The target is a DUF6924 domain-containing protein from the Terrabacteria group.

Target sequence: MALDPPHGQSILVRTDFSDDDAWHALVRDAQAIHRHPGGYDMQAVLTPVDDRRFENRTIEELLVLDVDSHYLFVADSMTIQNPQHPILVLDMVDDEESDDEDDEDVDDEDMAERVRSFRVTPESLPSVENNLSIANLDFADFADHLDSDGVYRG

Starting binder: MYTPEERRERLKKRLRYFIKQGLTKEEAKELAEWYEAELKAGGDVERIVFKLRRRIYEILKAK

A model of the two together, with the target as the first chain:
Amino acid sequence: MALDPPHGQSILVRTDFSDDDAWHALVRDAQAIHRHPGGYDMQAVLTPVDDRRFENRTIEELLVLDVDSHYLFVADSMTIQNPQHPILVLDMVDDEESDDEDDEDVDDEDMAERVRSFRVTPESLPSVENNLSIANLDFADFADHLDSDGVYRG
Amino acid sequence: MYTPEERRERLKKRLRYFIKQGLTKEEAKELAEWYEAELKAGGDVERIVFKLRRRIYEILKAK
């Protein structure tokens, strides 16, 4: 399995390789200690994956990766090019409610209604990573608190 | 909003993943018990989450 991070770390996958300096700065910021509004420091537990095999992978191509993690962080073209560096967060959880994965009565409309992604700034990444990693909050909990541009800023 | 018991049960599922990464069952039990106790004592949930996340990482890193 290509995405098997050490020490229970969360994964940040690079998919845009157009600007190495921006990527390295993004990783530094994503791994940095950030102050929680409550007055204590938080830090995401991340391992970056800088592997060209993931270059230009789409969300759909990433969602089918064989990984154990319930979520995935991605630095894609928007992450690199947008000055706020919004990191993509993917819900990797399959729909486990169905015993029959190929339920012929399920139409595409039901699948399209489930939010599988949102964005987070590096400053707010520690909160998202920490909460998702131990299941204190679910993906939907963050998706309910996005700014109008789809970015979670705390 | 989850109760402390519900939060512990949710954590239990995630601890299975960390056990695959080297956490022992004894360590997982101690972490879950600590987590539930801190939540029941009324501490700041986000701060408790931060401490738990760091502790899991530190345990795994030390292996």

All structures and binding outcomes here are computed predictions, not measurements.

## Mutant 1

Binder Val49 rests against target Asn130, Asn131, Ile134 and Asn136, and binder Tyr57 against target His7, Gln9 and Val45. Do Val49 to Asn and Tyr57 to Asn tighten or loosen binding?

Result: Predicted binding is far looser, so the starting binder remains the current lead. Asn49 hydrogen-bonds to target Asn136, but both new residues touch less of the target, suggesting that lost packing outweighs that bond.

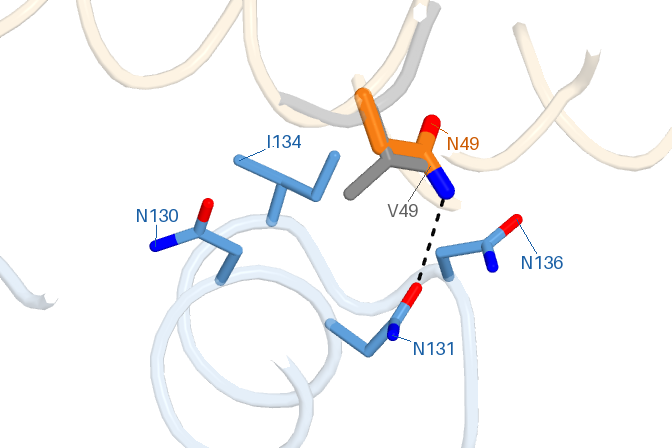
Val49 to Asn (old side chain gray, new orange) beside target Asn130, Asn131, Ile134 and Asn136 (blue). Only one of the repeated predictions is pictured each time, with dashes for its possible hydrogen bonds; the text counts only contacts that most of the models share.

## Mutant 2

Binder Tyr2 grazes the target, Arg14 hydrogen-bonds to target His70 and Leu132, and Arg53 forms a salt bridge with target Glu129. Do Tyr2 to Phe, Arg14 to Gln and Arg53 to Tyr weaken or strengthen the grip?

Result: They greatly weaken the predicted grip, and no reliable binding pose emerges. Losing two well-connected arginines is a plausible cause.

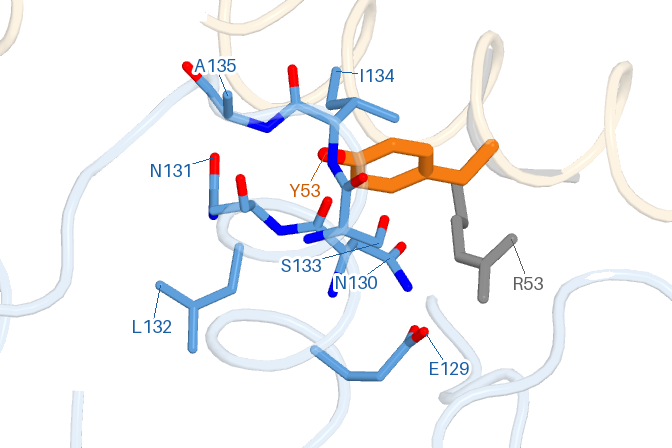
Arg53 to Tyr, overlaid on the lead's pose, near target Glu129, Asn130 and Ser133.

## Mutant 3

Binder Arg10 pairs with target Asp138, Glu46 contacts target His36, Tyr40 and Asn131, and Leu60 touches target His7. How does a mutant with Arg10 to Trp, Glu46 to Ser and Leu60 to His compare with the current lead?

Result: Its predicted affinity falls far short. The binder shifts, Trp10 finds no stable partner, and Ser46 keeps only target Tyr40. The missing polar links may have held the binder in place.

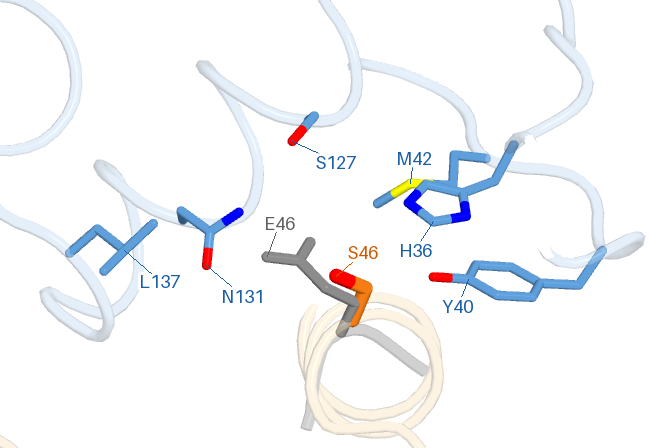
Glu46 to Ser near target His36, Tyr40 and Asn131.

## Mutant 4

Binder Arg7 and Glu46 hydrogen-bond to target Asn136 and Asn131, respectively, while Phe50 covers target Asp41 and Met42. Would Arg7 to Tyr, Glu46 to Val and Phe50 to Val be preferred over the current lead?

Result: No, predicted binding is much worse, with no dependable pose. The valines may be too short to reach those partners.

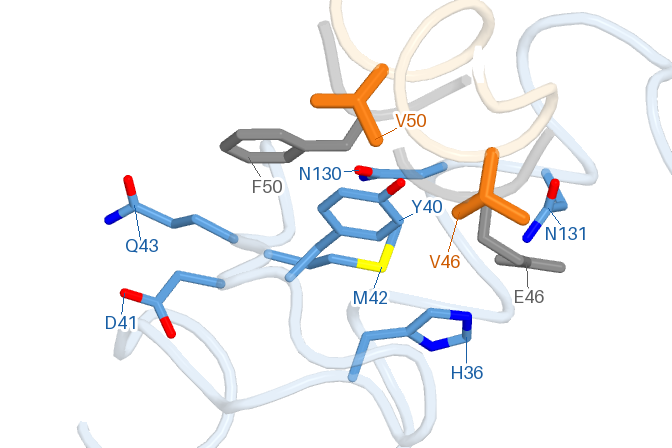
Glu46 to Val and Phe50 to Val near target Tyr40, Asp41 and Met42.

## Mutant 5

Binder Tyr35 touches target Ile134 and hydrogen-bonds to Asn136, while binder Glu46 lies against target His36 and Tyr40. Do Tyr35 to Gln and Glu46 to Trp make binding tighter or looser?

Result: Much looser, by prediction. The binder cannot be placed with confidence, so contacts cannot show which mutation is responsible.

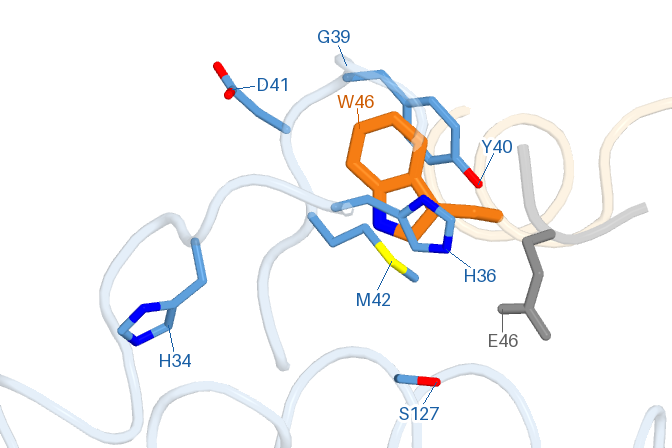
Glu46 to Trp, overlaid on the lead's pose, near target His36 and Tyr40.

## Mutant 6

Binder Tyr17 leans on target Asp68, while loop residues Tyr2 and Asp44 only brush the target. Do Tyr2 to Leu, Tyr17 to Lys and Asp44 to Leu weaken or strengthen the grip?

Result: The modelled grip weakens sharply. Lys17 reaches the backbone of target Leu132 rather than Asp68, and Leu44 meets target Tyr40. Binder Arg7, Leu11 and Arg14 lose contacts, which the new ones apparently fail to repay.

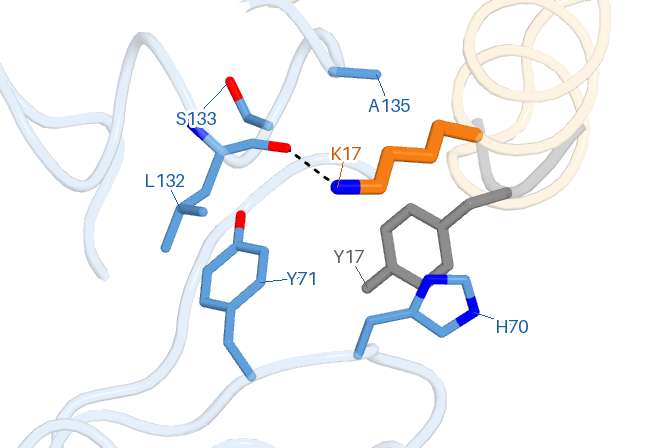
Tyr17 to Lys near target His70, Leu132 and Ser133, with the lead overlaid on the mutant's pose.

## Mutant 7

Binder Arg7, Arg10 and Glu46 make polar links to target Asn136, Asp138 and Asn131, respectively. How do Arg7 to Asn, Arg10 to Tyr and Glu46 to Gln affect affinity?

Result: Computed affinity falls short of the current lead's. Gln46 keeps the bond to target Asn131, but Asn7 and Tyr10 hardly reach the target, which suggests the long, charged arginines are missed.

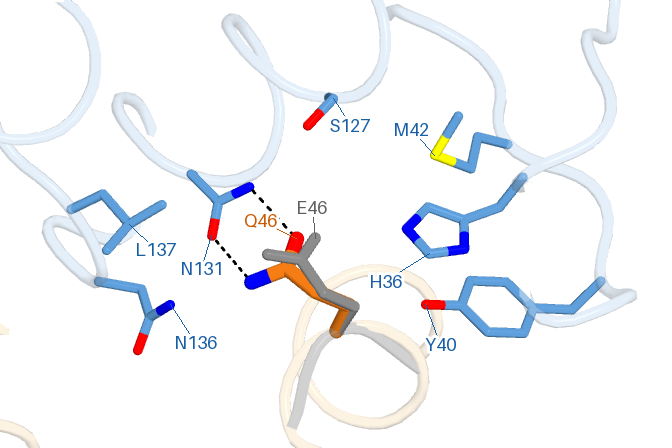
Glu46 to Gln near target Tyr40 and Asn131.

## Mutant 8

Binder Val45 skims target Asn136, Glu46 bonds to target Asn131, and Arg53 pairs with target Glu129. Would Val45 to Glu, Glu46 to Tyr and Arg53 to Glu engage the target better?

Result: No, predicted binding is far poorer and the pose is uncertain. Repulsion between Glu53 and target Glu129 probably contributes.

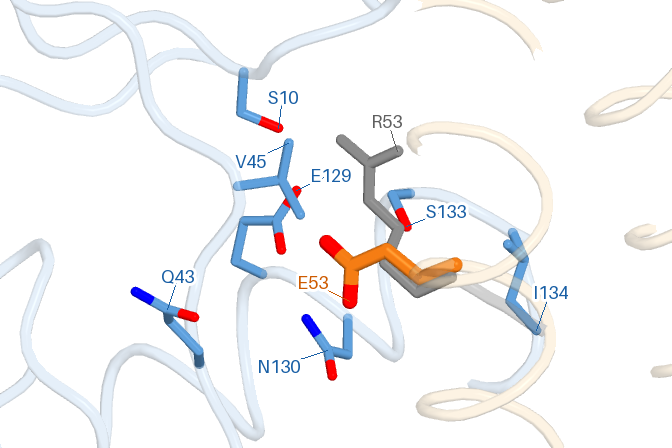
Arg53 to Glu, overlaid on the lead's pose, near target Glu129 and Ser133.

## Mutant 9

Binder Glu46 contacts target His36, Tyr40 and Asn131, and binder Arg47 holds target Tyr40 through packing and a backbone hydrogen bond. Do Glu46 to Tyr and Arg47 to Phe tighten or loosen binding?

Result: Neither; predicted binding is about the same, and the current lead stays. Tyr46 lies against target His36 and Asn131, and Phe47 against target Tyr40, so aromatic packing may offset the lost hydrogen bonds.

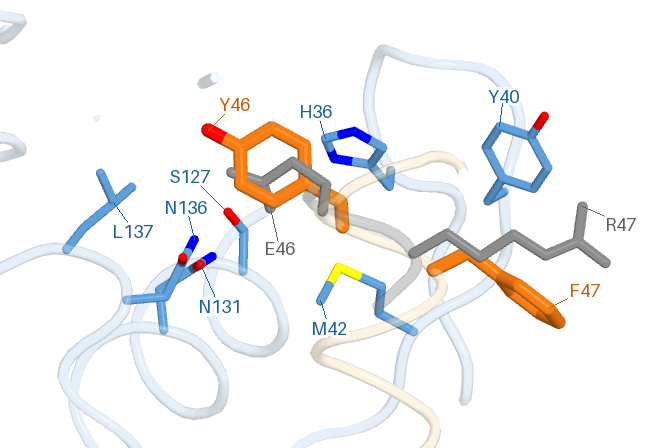
Glu46 to Tyr and Arg47 to Phe near target His36, Tyr40 and Asn131.

## Mutant 10

Binder Asp44 grazes target Tyr40, and Val49 nestles against target Ile134 and three asparagines. Do Asp44 to Val and Val49 to Gln weaken or strengthen the grip?

Result: The predicted grip is far weaker, with no trustworthy pose. The longer, polar glutamine may fit poorly in valine's place.

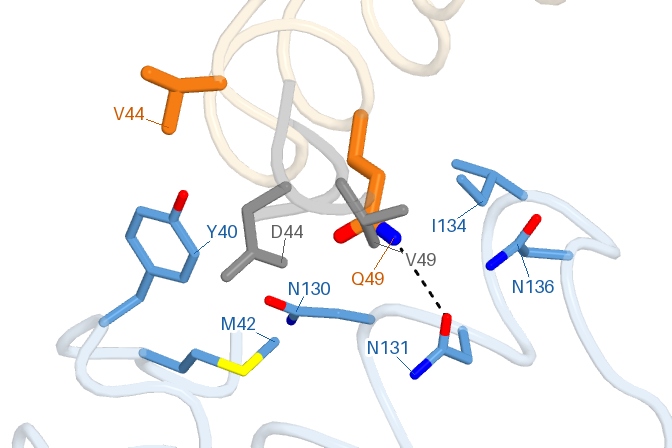
Asp44 to Val and Val49 to Gln near target Tyr40, Asn131 and Ile134.

## Mutant 11

Binder Arg14 bonds to target His70 and Leu132, and binder Val49 sits against target Asn130, Asn131, Ile134 and Asn136. How does Arg14 to Gln with Val49 to Asn compare with the current lead?

Result: It falls far short in predicted affinity. Gln14 still bonds to target His70, and Asn49 bonds to target Asn131 and Asn136, but binder Tyr35 leaves target Ile134. Hydrogen bonds seem a poor substitute for nonpolar packing here, though the lost charge may also matter.

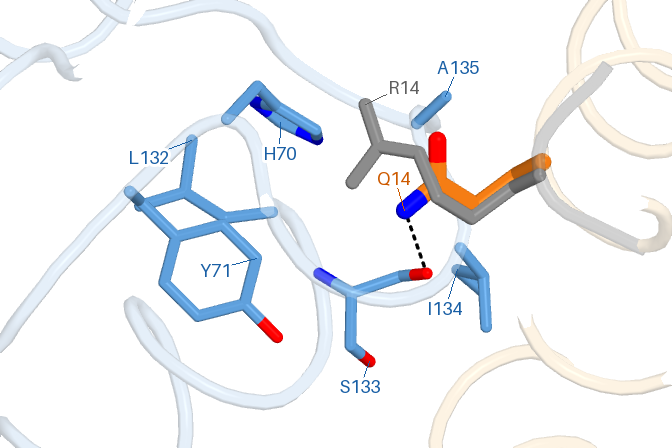
Arg14 to Gln near target His70, Leu132 and Ser133.

## Mutant 12

Binder Arg10 and Arg53 form salt bridges with target Asp138 and Glu129, respectively. Would Arg10 to Ile with Arg53 to Tyr be preferred?

Result: No, the current lead is predicted to bind far better. Ile10 touches target Ile134 and Ala135, and Tyr53 bonds to target Ser133, but the binder shifts, plausibly because both salt bridges vanish.

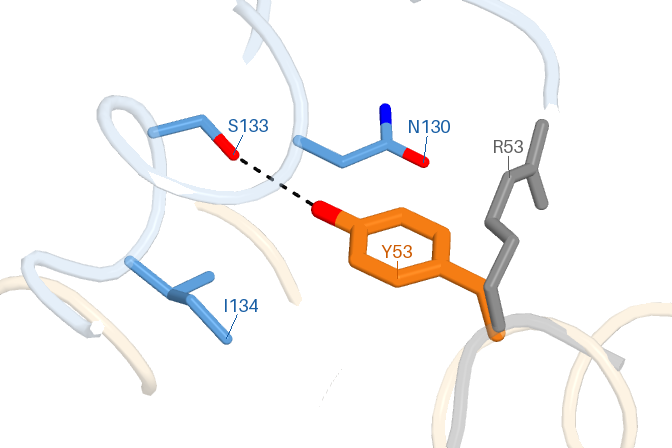
Arg53 to Tyr near target Asn130, Ser133 and Ile134, with the lead overlaid on the mutant's pose.

## Mutant 13

Binder Gln21 skims target Asp4 through Gly8, and binder Arg47 contacts target Tyr40. Do Gln21 to Lys and Arg47 to Glu make binding tighter or looser?

Result: Predicted binding is tighter, and this mutant becomes the current lead. Lys21 forms a salt bridge with target Asp4 and bonds to the backbone of target Pro5. Glu47 keeps its predecessor's contacts, so lysine is the likelier contributor, though neither is tested alone.

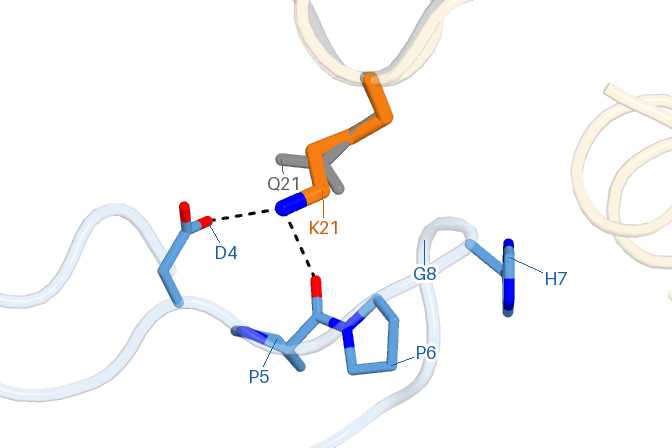
Gln21 to Lys near target Asp4, Pro5 and Gly8.

## Mutant 14

Binder Tyr35 touches target Ile134, while Arg53 pairs with target Glu129 and hydrogen-bonds to target Gly8 and Ser133. Do Tyr35 to Phe and Arg53 to Trp weaken or strengthen the grip?

Result: They weaken the modelled grip. Phe35 retains target Ile134, and Trp53 packs broadly and hydrogen-bonds to target Glu129, but apparently cannot replace arginine's charged network.

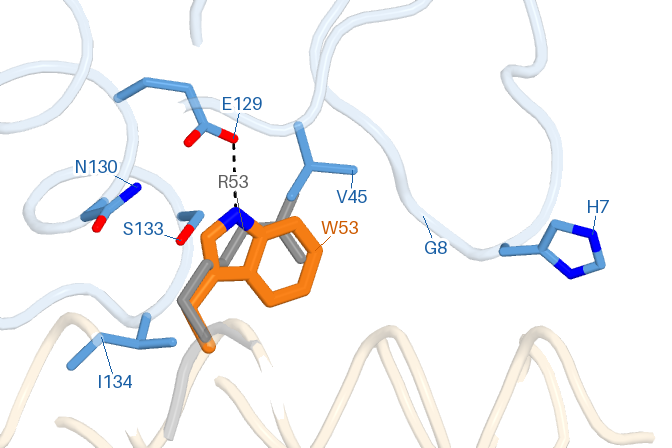
Arg53 to Trp near target Gly8, Glu129 and Ser133.

## Mutant 15

Binder Glu36 has no stable target partner, whereas Arg53 links target Gly8, Glu129 and Ser133. How does Glu36 to Tyr with Arg53 to Trp compare with the current lead?

Result: It falls short in computed affinity. Tyr36 also stays off the target, and Trp53 again packs without a salt bridge, strengthening the case that position 53 causes the loss.

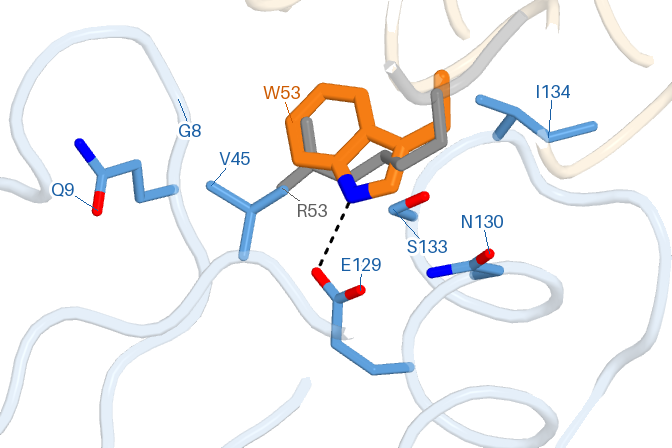
Arg53 to Trp near target Val45, Glu129 and Ile134.

## Mutant 16

Binder Val49 and Arg53 both touch target Asn130, and Arg53 also bonds to the backbone of target Gly8. Would Val49 to His with Arg53 to Lys be preferred?

Result: No, predicted binding is much worse. Lys53 keeps the salt bridge to target Glu129 and His49 bonds to target Asn136, but both lose target Asn130, and the Gly8 bond disappears. Shape seems to matter alongside charge.

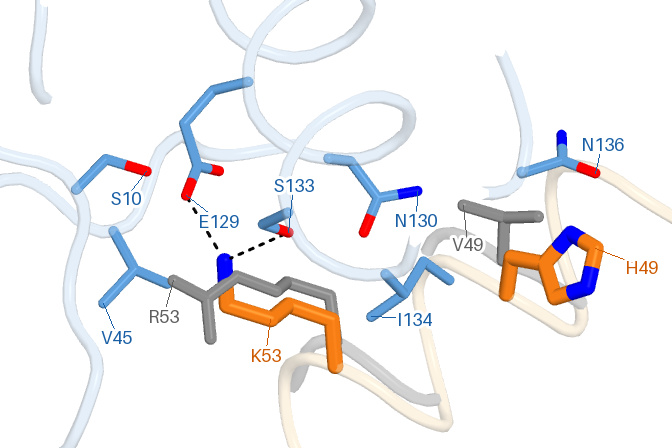
Val49 to His and Arg53 to Lys near target Glu129, Asn130 and Asn136.

## Mutant 17

Binder Phe18 touches target Gly8, Phe50 covers target Asp41 and Met42, and binder Arg54 brushes target Gln43 through Val45. Do Phe18 to Tyr, Phe50 to Lys and Arg54 to Met tighten or loosen binding?

Result: Predicted binding tightens, making this mutant the current lead. Tyr18 and Lys50 keep the old packing and add hydrogen bonds to the target backbone at Ser133 and Asp41, respectively, while Met54 settles against target Val45. Any of these gains may contribute.

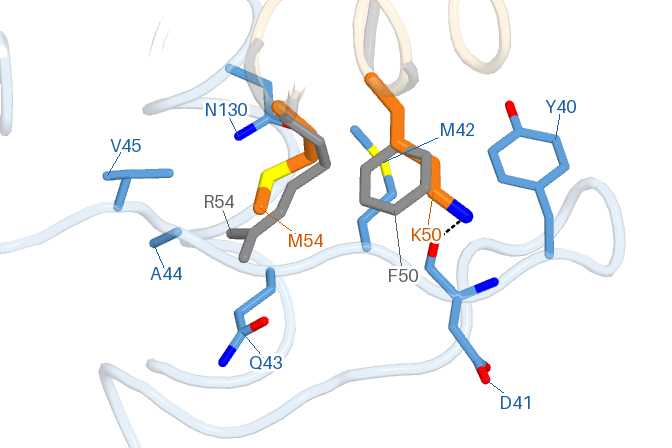
Phe50 to Lys and Arg54 to Met near target Asp41, Met42 and Val45.

## Mutant 18

Binder Arg10 links target Ala135 and Asp138, and binder Met54 touches target Val45. Do Arg10 to Met and Met54 to Thr weaken or strengthen the grip?

Result: They greatly weaken the predicted grip, leaving no reliable pose. Methionine cannot form the salt bridge, and threonine may be too short to reach target Val45.

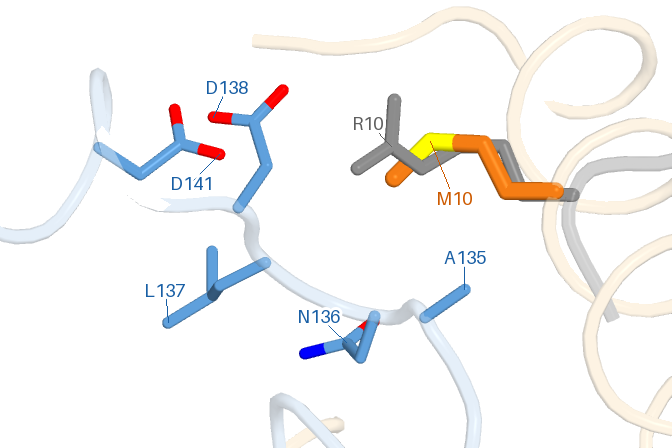
Arg10 to Met, overlaid on the lead's pose, near target Ala135 and Asp138.

## What the predictions favor

Mutant 17 is the best design, predicted to bind better than the start, with a confidently modelled interface. It carries Phe18 to Tyr, Gln21 to Lys, Arg47 to Glu, Phe50 to Lys and Arg54 to Met.

Final binder: MYTPEERRERLKKRLRYYIKKGLTKEEAKELAEWYEAELKAGGDVEEIVKKLRMRIYEILKAK

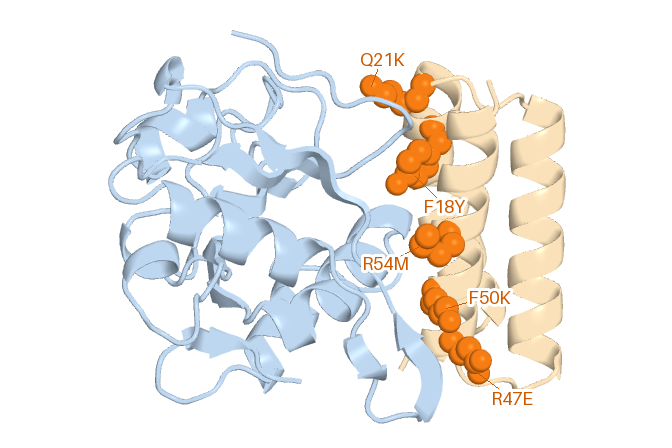
The final complex, with the target pale blue, the binder pale orange and mutated side chains as orange spheres.

Every mutant combines mutations, so preferences at single positions are inferences. On the binder's third helix, the predictions favor small, nonpolar Val49 against target Ile134, and Arg53 linking target Glu129, Ser133 and Gly8. On the first helix, they favor keeping Arg7, Arg10 and Arg14 along target Ser133 through Asp138.

Predicted gains accompany side chains that add contacts while preserving existing packing: Lys21 by target Asp4, donors at 18 and 50 that reach the target backbone, and Met54 on target Val45. Binder positions 46 and 47 tolerate some change when packing against target His36 and Tyr40 survives. The predictions argue against larger or polar residues at 49, against replacing the three first-helix arginines, and against aromatic or acidic residues at 53.